Target, a ferredoxin subunit from Actinomycetes: MRTKIADIADLDAADGKMRVRFDQYDILITRIDGAVHAIDNRCSHAGIPLHKGRVRKCVVTCPSHLAKFDVRDGSIVRGPVEGHPDNVEPQEVFPVDLEDGAIYADLPEKVSSRWT

Starting design, an 86-residue minibinder: GISSVDARKVERMIKRKLRAYELGVDVEIDPEDNTVYVELLKLRGSMTENMSDEEVERLARRIVEEVERESGERFARVDVEIYTEN

Here is the predicted structure of the unmutated complex.
């Protein structure tokens, strides 16, 4: 379902990183080098909001146990720090398109996160 | 710049020393800007739980300096980010 999730101007005002939450969705939106991406904001490891972590070179760090994900495709860059549960999965990606200054995401009825 | 093999060796040296303080540790060296990125997690119930972020950062910078001396590598910047385990 194609849904407006944000305005580009608001994302840019937030230095290219913002959280949007409504209904069953909790979304991390990023803009890096002009490209906009949207992934599930709930860290697959422990459900901690990813927007609270640092984004650097398209990689977000989960602030709970330092797992890292590529914001472009949700892939795992690295698992949590040594000594913690290793149950990390790729983050769900929501394809986006831009129209008339707005960001639209293709949102599934059910998200894959177990932390809803 | 530093080779990928030497960068991983230095990363392991920094990680080992910092883990001795009961921290969760990730270290990444970026050869493009000659920066070492240090991300630290203050673990619940550990000796670092009640340390301030400033105290942990000073510890991290001291450890990086020690490894620079031991390895012969020098970094233009040390970037430290500190998290607390919930």
């Amino acid at each position: 379902m194609r849904t407006k999730i944000a305005d580009i101007a608001d994302l840019d005002a937030a230095d290219g990183k913002m959280r949007v939450r409504f209904d069953q969705y909790d979304i991390l939106i990023t803009r890096i080098d002009g490209a906009v991406h949207a992934i599930d904001n709930r860290c697959s490891h422990a459900g901690i909001p990813l927007h609270k972590g640092r984004v650097r070179k398209c990689v977000v760090t989960c602030p709970s146990h330092l797992a890292k994900f590529d914001v472009r495709d949700g892939s795992i860059v690295r698992g949590p720090v040594e000594g913690h549960p290793d149950n990390v999965e790729p983050q769900e990606v929501f394809p986006v398109d831009l129209e008339d200054g707005a960001i639209y995401a293709d949102l599934p009825e059910k998200v894959s996160s177990r932390w809803t | 710049g530093i080779s990928s093999v030497d960068a991983r060796k230095v990363e392991r040296m920094i990680k080992r020393k910092l883990r001795a303080y009961e921290l969760g540790v990730d270290v990444e060296i970026d050869p493009e800007d000659n920066t070492v990125y240090v991300e630290l997690l203050k673990l619940r119930g550990s000796m670092t739980e009640n340390m301030s972020d400033e105290e942990v950062e000073r510890l991290a910078r001291r450890i990086v300096e020690e490894v620079e001396r031991e390895s012969g590598e020098r970094f233009a910047r040390v970037d430290v980010e500190i998290y607390t385990e919930n």

The site is mostly loop and strand, with a basic side and a less charged side. The binder presents its three strands, setting Asp26, Glu28, Asp30, Glu39 and Asp79 against the target's Arg54, Arg56, Lys57, Lys68 and Arg78. Alongside, the binder's Leu41, Tyr83 and Glu85 meet the target's stretch from Pro63 to Leu66. Every structure and outcome here is a computed prediction, and no binding has been measured.

The first mutant is Leu41→Trp, on the binder's second strand, where the leucine rests against the target's Ser64, His65 and Leu66. With this mutation, affinity is predicted to fall sharply. No reliable complex emerges, so there are no new contacts to inspect, but the indole is probably too bulky for the space. The starting sequence remains the working design.

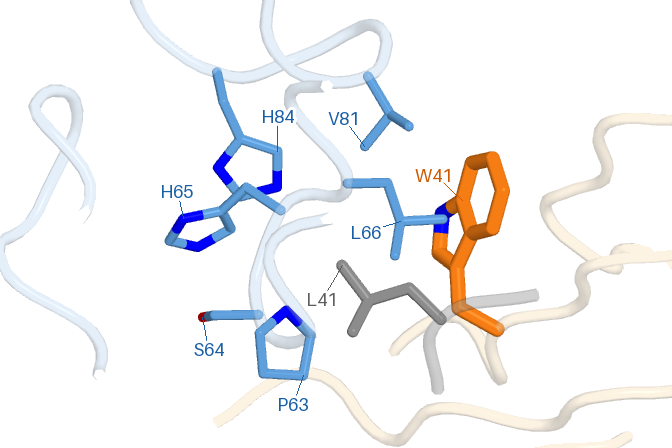
Leu41→Trp near the target's Ser64, His65 and Leu66, with the old side chain gray, the new one orange and target residues blue. Throughout, dashed lines are the polar contacts of just the one model drawn; the text goes by what most predictions agree on, which may be fewer bonds.

Glu57→Asp shortens a side chain on the binder's second helix that has no lasting contact with the target. This mutant is expected to match the working design in binding. The aspartate makes no regular contact either, and a conservative change away from the interface presumably has little to act on. It is not kept.

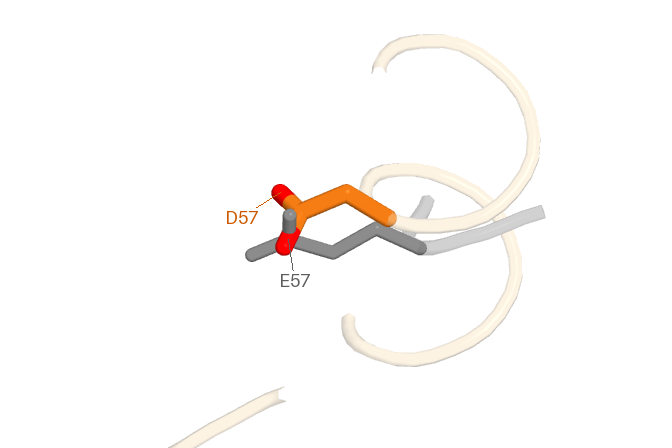
Glu57→Asp, with no target residue close enough to be drawn.

Near the binder's C terminus, Glu85→His replaces a loop residue that hydrogen-bonds to the target's His65. According to the prediction, it makes the binder worse at holding the target. The histidine keeps the hydrogen bond and also lies against His65, while the binder's Leu41 loses touch with that ring. A carboxylate may be the better partner for the imidazole, and Glu85 stays.

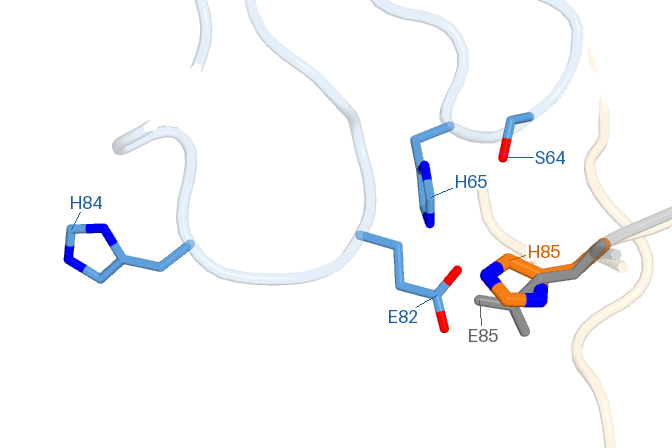
Glu85→His beside the target's Ser64, His65, Glu82 and His84.

Tyr37→Phe removes the hydroxyl from a second-strand ring that leans on the target's Arg56. Computed affinity shows no real departure from the working design. Phenylalanine sits on Arg56 too, although the binder's Glu39 gives up its salt bridge to the target's Arg54. The hydroxyl appears dispensable, but with nothing gained the tyrosine remains.

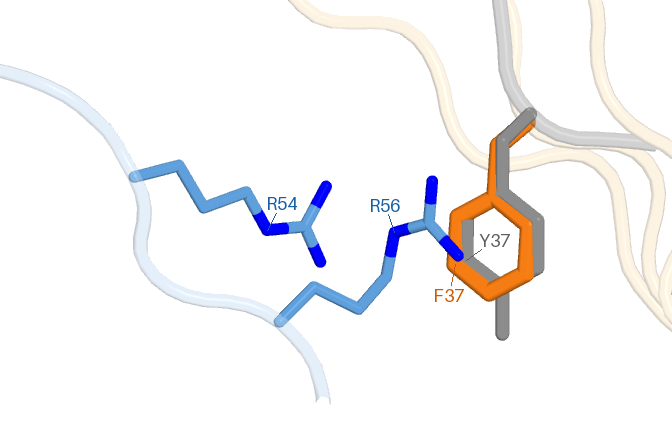
Tyr37→Phe with the target's Arg54 and Arg56.

In Val25→Ser + Asp79→Glu, the first-strand valine only grazes the target's Val81, whereas the third-strand aspartate forms a salt bridge with the target's Arg54. Modelled binding is judged equivalent to that of the working design. Ser25 stays peripheral, Glu79 only brushes Arg54, and the binder's Glu39 also loses its bridge to that arginine. The contacts do not explain why these losses cost so little. Neither mutation is taken forward.

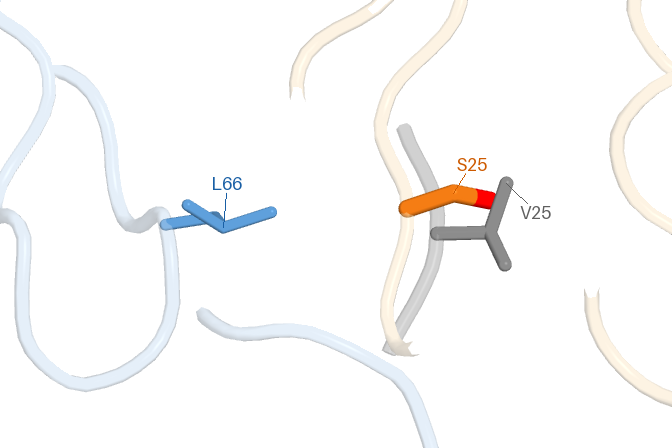
Val25→Ser near the target's Leu66.

Glu32→Asp + Tyr37→Gln alters a loop residue just within reach of the target's Lys57, along with the ring on the target's Arg56. With these two changes, affinity is expected to decrease. Asp32 has no regular partner. Gln37 still lies along Arg56 and hydrogen-bonds to the target's Arg54, which loses its bridge to the binder's Glu39. Since phenylalanine is tolerated, I suspect an aromatic face suits Arg56 better than an amide, though the loop change could contribute. Both mutations are dropped.

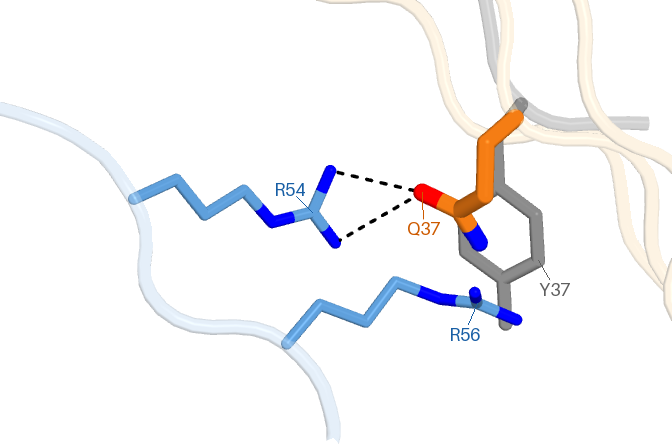
Tyr37→Gln with the target's Arg54 and Arg56.

Lys9→Glu + Val80→Ile changes one residue on the first helix and one on the third strand, neither in sustained contact with the target. The binder carrying this pair is predicted to bind about as well as the working design. Glu9 remains uninvolved and Ile80 scarcely reaches the target's Arg54, which trades the binder's Glu39 for its Glu81 as a salt-bridge partner. One ion pair plausibly substitutes for the other, and the working design is unchanged.

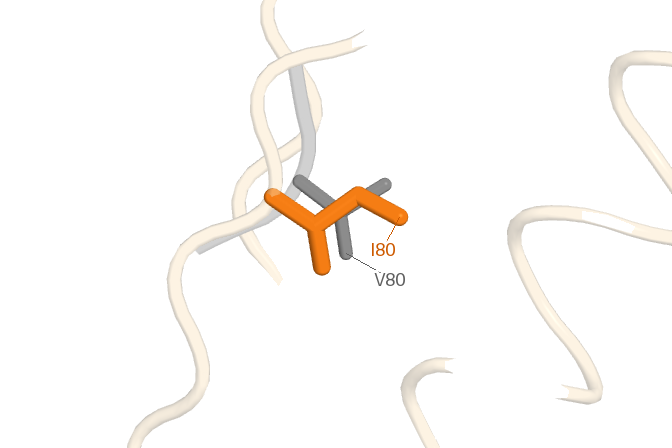
Val80→Ile, with no target residue near enough to appear.

Asp26→Asn + Glu39→Ala removes two charges from the sheet. Asp26, on the first strand, pairs with the target's Lys68 and Arg78, while Glu39, on the second, pairs with Arg54 and Lys68 and hydrogen-bonds to Thr61. The prediction is a weaker hold on the target. Asn26 finds the backbone of the target's Leu66, and Ala39 makes only glancing contacts. The binder's Glu11 and Asp33 pick up the target's Arg78 and Lys57, but apparently cannot compensate. Lost charge complementarity is the likely cause, though I cannot divide it between the two positions. The pair is discarded.

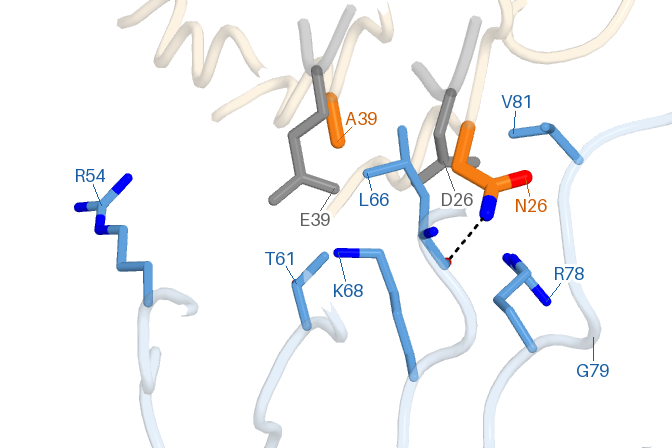
Asp26→Asn + Glu39→Ala among the target's Arg54, Thr61, Leu66, Lys68 and Arg78.

Glu39→Asp takes one methylene out of that same partner of the target's Arg54, Lys68 and Thr61. The computed affinity is an improvement over the working design. Aspartate keeps both salt bridges and exchanges the Thr61 hydrogen bond for contact with the target's Leu66. The binder's Tyr37 and Glu81 now lie against Arg54, and its Asp79 adds a backbone hydrogen bond to that residue. The shorter acid probably lets the sheet settle closer while preserving the charge. This becomes the working design.

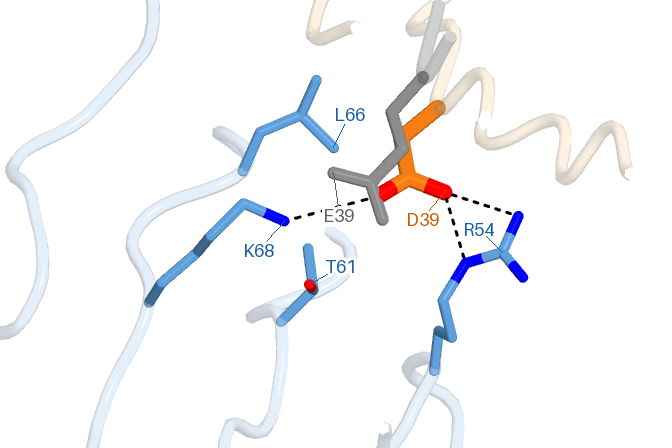
Glu39→Asp with the target's Arg54, Thr61, Leu66 and Lys68.

Asn34→Arg + Glu81→Arg introduces two positive charges. Asn34, on the second strand, has no consistent target contact, and Glu81, on the third, rests on the target's Arg54. In the model, this mutant's binding is judged better than the working design's. Arg34 still has no partner. Arg81 lies along Arg54 and hydrogen-bonds to the backbone of the target's Gly53, despite the nearby positive charges of Arg54 and Lys17. The target's Lys68 also switches from the binder's Asp39 to its Glu28. The backbone bond may outweigh the repulsion, but this pair alone cannot say which arginine matters. Both enter the working design.

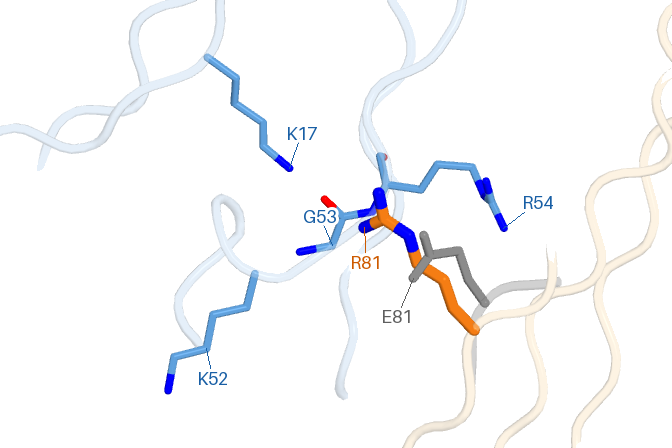
Glu81→Arg beside the target's Lys17, Lys52, Gly53 and Arg54.

Next comes Tyr83→Glu + Glu85→Ala. The third-strand tyrosine covers the target's Pro63 and Leu66, and the glutamate now hydrogen-bonds to both His65 and His84 of the target. With both replaced, affinity is predicted to drop steeply. Glu83 reaches only Pro63, Ala85 just skims His84, and the binder's Arg81 loses its backbone bond. Putting a charge on a nonpolar patch and removing the histidines' partner could each do damage. The mutant is set aside.

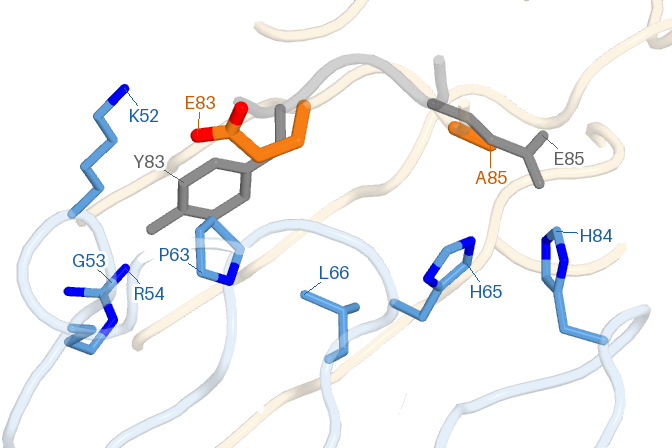
Tyr83→Glu + Glu85→Ala near the target's Pro63, His65, Leu66 and His84.

Arg81→Glu + Glu85→Gln changes the residue that engages the target's Gly53 and Arg54, together with the acid bonded to its two histidines. This binder is modelled as underperforming the working design in binding. Glu81 still rests on Arg54 but lacks the Gly53 bond, and Gln85 has only marginal contact with His65. The binder's Tyr83 gains a hydrogen bond to the Arg54 backbone, apparently too little to make up for this. Either mutation could be responsible, and neither is kept.

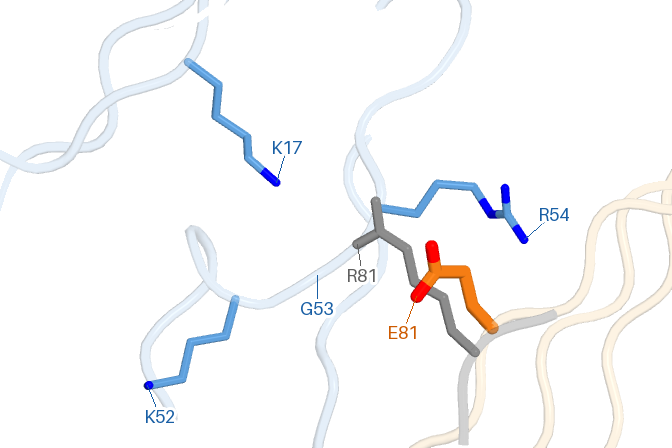
Arg81→Glu near the target's Lys17, Gly53 and Arg54.

Asp79→Phe puts a ring in place of the acid that holds the target's Arg54 through a salt bridge and a backbone hydrogen bond. The prediction makes this binder much worse at holding the target. Phe79 hardly meets the arginine, and both interactions disappear. Glutamate was tolerated here in an earlier background even without the bridge, so the trouble probably involves the ring's bulk or the loss of negative charge, beyond one missing ion pair. Asp79 is retained.

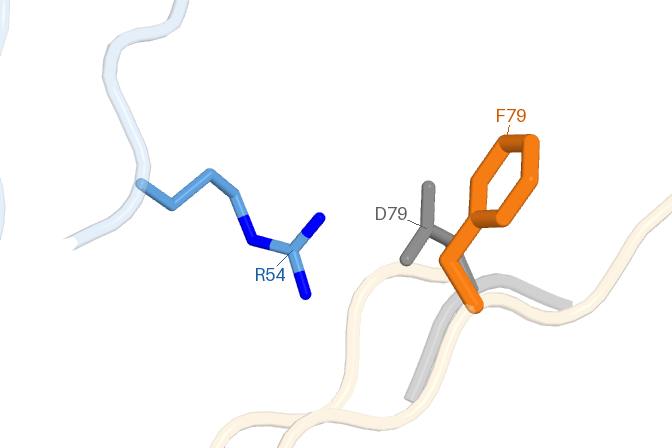
Asp79→Phe next to the target's Arg54.

Arg81→Glu on its own replaces the side chain that touches the target's Gly53 backbone and Arg54, with the binder's Arg34 left in place. Predicted affinity declines from that of the working design. The glutamate keeps its contact with Arg54 but loses the backbone bond, and the target's Lys68 returns from the binder's Glu28 to Asp39. This isolates a contribution from Arg81, which stays. Charge alone would favor glutamate, so arginine's reach and hydrogen bonding are the likelier explanation.

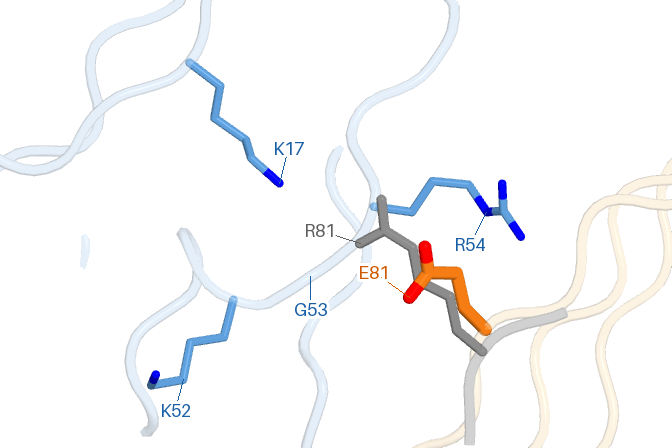
Arg81→Glu with the target's Lys17, Lys52, Gly53 and Arg54.

Tyr83→Gln is a single change to the ring lying over the target's Pro63 and Leu66. Its computed binding is judged far worse than the working design's. Glutamine keeps the proline contact and loses the leucine, as glutamate did. Since a neutral replacement also fares badly, the missing aromatic surface is probably the common problem. The tyrosine stays.

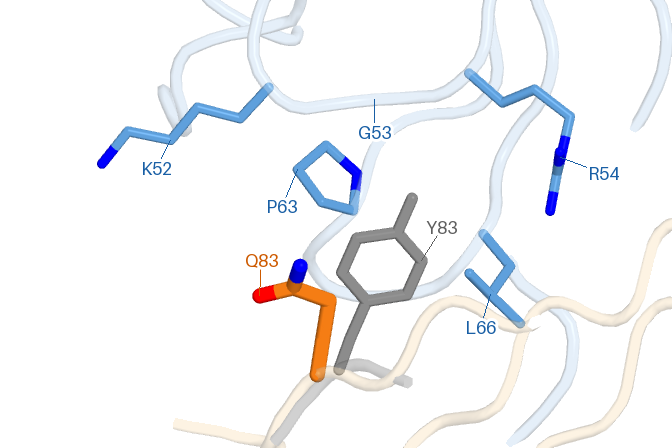
Tyr83→Gln near the target's Arg54, Pro63 and Leu66.

Leu41→Val trims the second-strand residue that now sits against the target's Ser64 and His65. With this mutation, affinity is expected to increase. Valine contacts Ser64 and Leu66 instead, and the binder's terminal Asn86 comes to rest on the target's Ile48, although Arg81 of the binder loses its bond to Gly53. Together with the tryptophan result, this suggests a tight space best filled by a compact hydrophobic group. Val41 joins the working design.

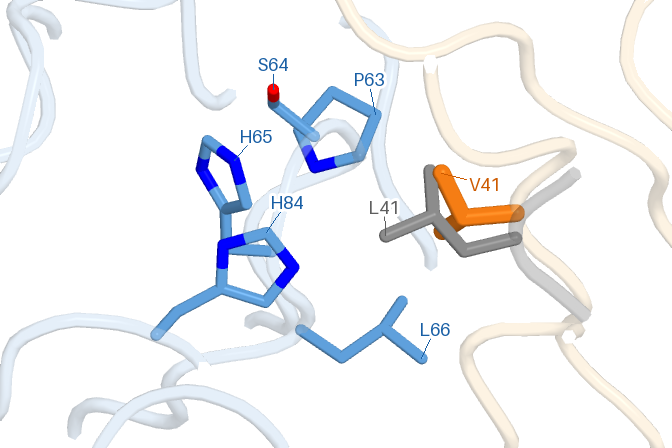
Leu41→Val against the target's Pro63, Ser64, His65 and Leu66.

Asp26→Tyr + Glu28→Pro replaces two first-strand acids, one paired with the target's Lys68 and Arg78, the other with its Arg56 and Lys68. This mutant is predicted to underperform the working design in binding by a wide margin. The model finds no convincing way to dock it. Both charges are gone, and proline, lacking an amide hydrogen, may also disrupt the strand, so the causes cannot be separated. Both acids remain.

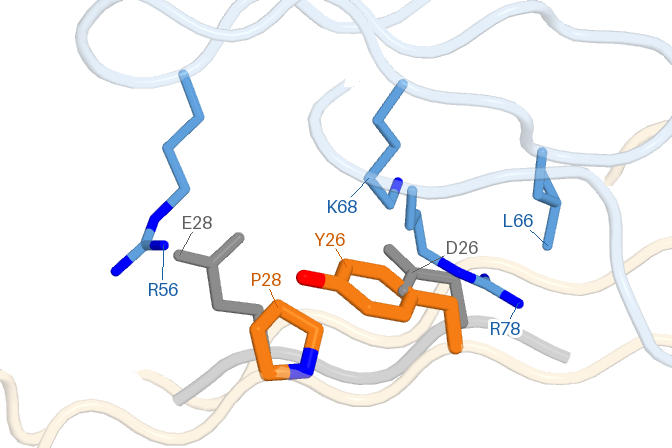
Asp26→Tyr + Glu28→Pro with the target's Arg56, Leu66, Lys68 and Arg78.

Asn86→Gln lengthens the terminal residue that touches the target's Ile48. According to the prediction, the binder is no better or worse at holding the target. Glutamine keeps that contact and adds a backbone hydrogen bond to the target's Ser64, which may be worth little at a mobile chain end. It is not adopted.

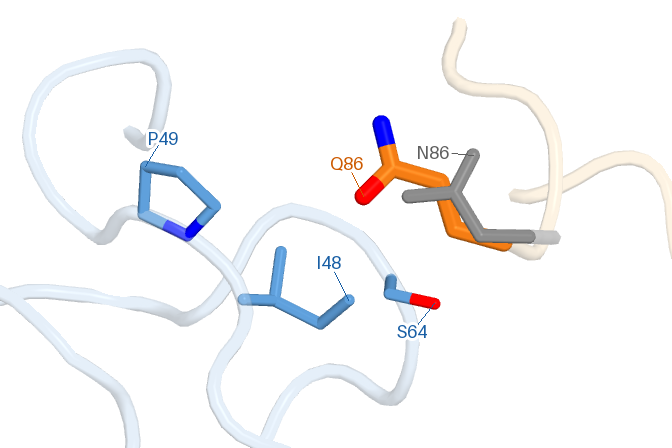
Asn86→Gln beside the target's Ile48, Pro49 and Ser64.

The best design overall carries Asn34→Arg + Glu39→Asp + Leu41→Val + Glu81→Arg. It is predicted to bind far better than the start, with a confidently modelled interface.

Final design: GISSVDARKVERMIKRKLRAYELGVDVEIDPEDRTVYVDLVKLRGSMTENMSDEEVERLARRIVEEVERESGERFARVDVRIYTEN

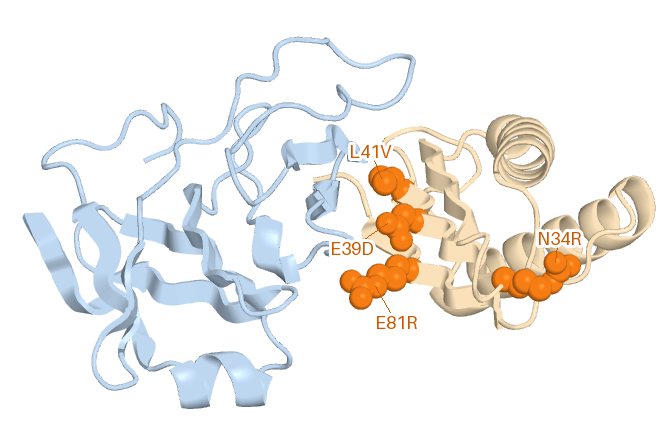
The final complex, with the target pale blue, the binder pale orange and the side chains that differ from the start as orange spheres.

Against this target, the predictions favor an acidic sheet facing the basic residues. On the binder, that means Asp26 and Glu28 for the target's Arg56, Lys68 and Arg78, and Asp39 and Asp79 for its Arg54, with the shorter acid preferred at 39. Binder position 81 is the exception, where arginine does better than glutamate despite its positive neighbors. An aromatic ring at 37 seems to suit the target's Arg56. On the less charged side, the predictions favor a small hydrophobic residue at 41 against the target's Ser64 and Leu66, tyrosine at 83 over its Pro63, and glutamate at 85 for its His65. They disfavor bulky rings at 41 or 79, flexible polar side chains at 83, and stripping pairs of acids from the first two strands.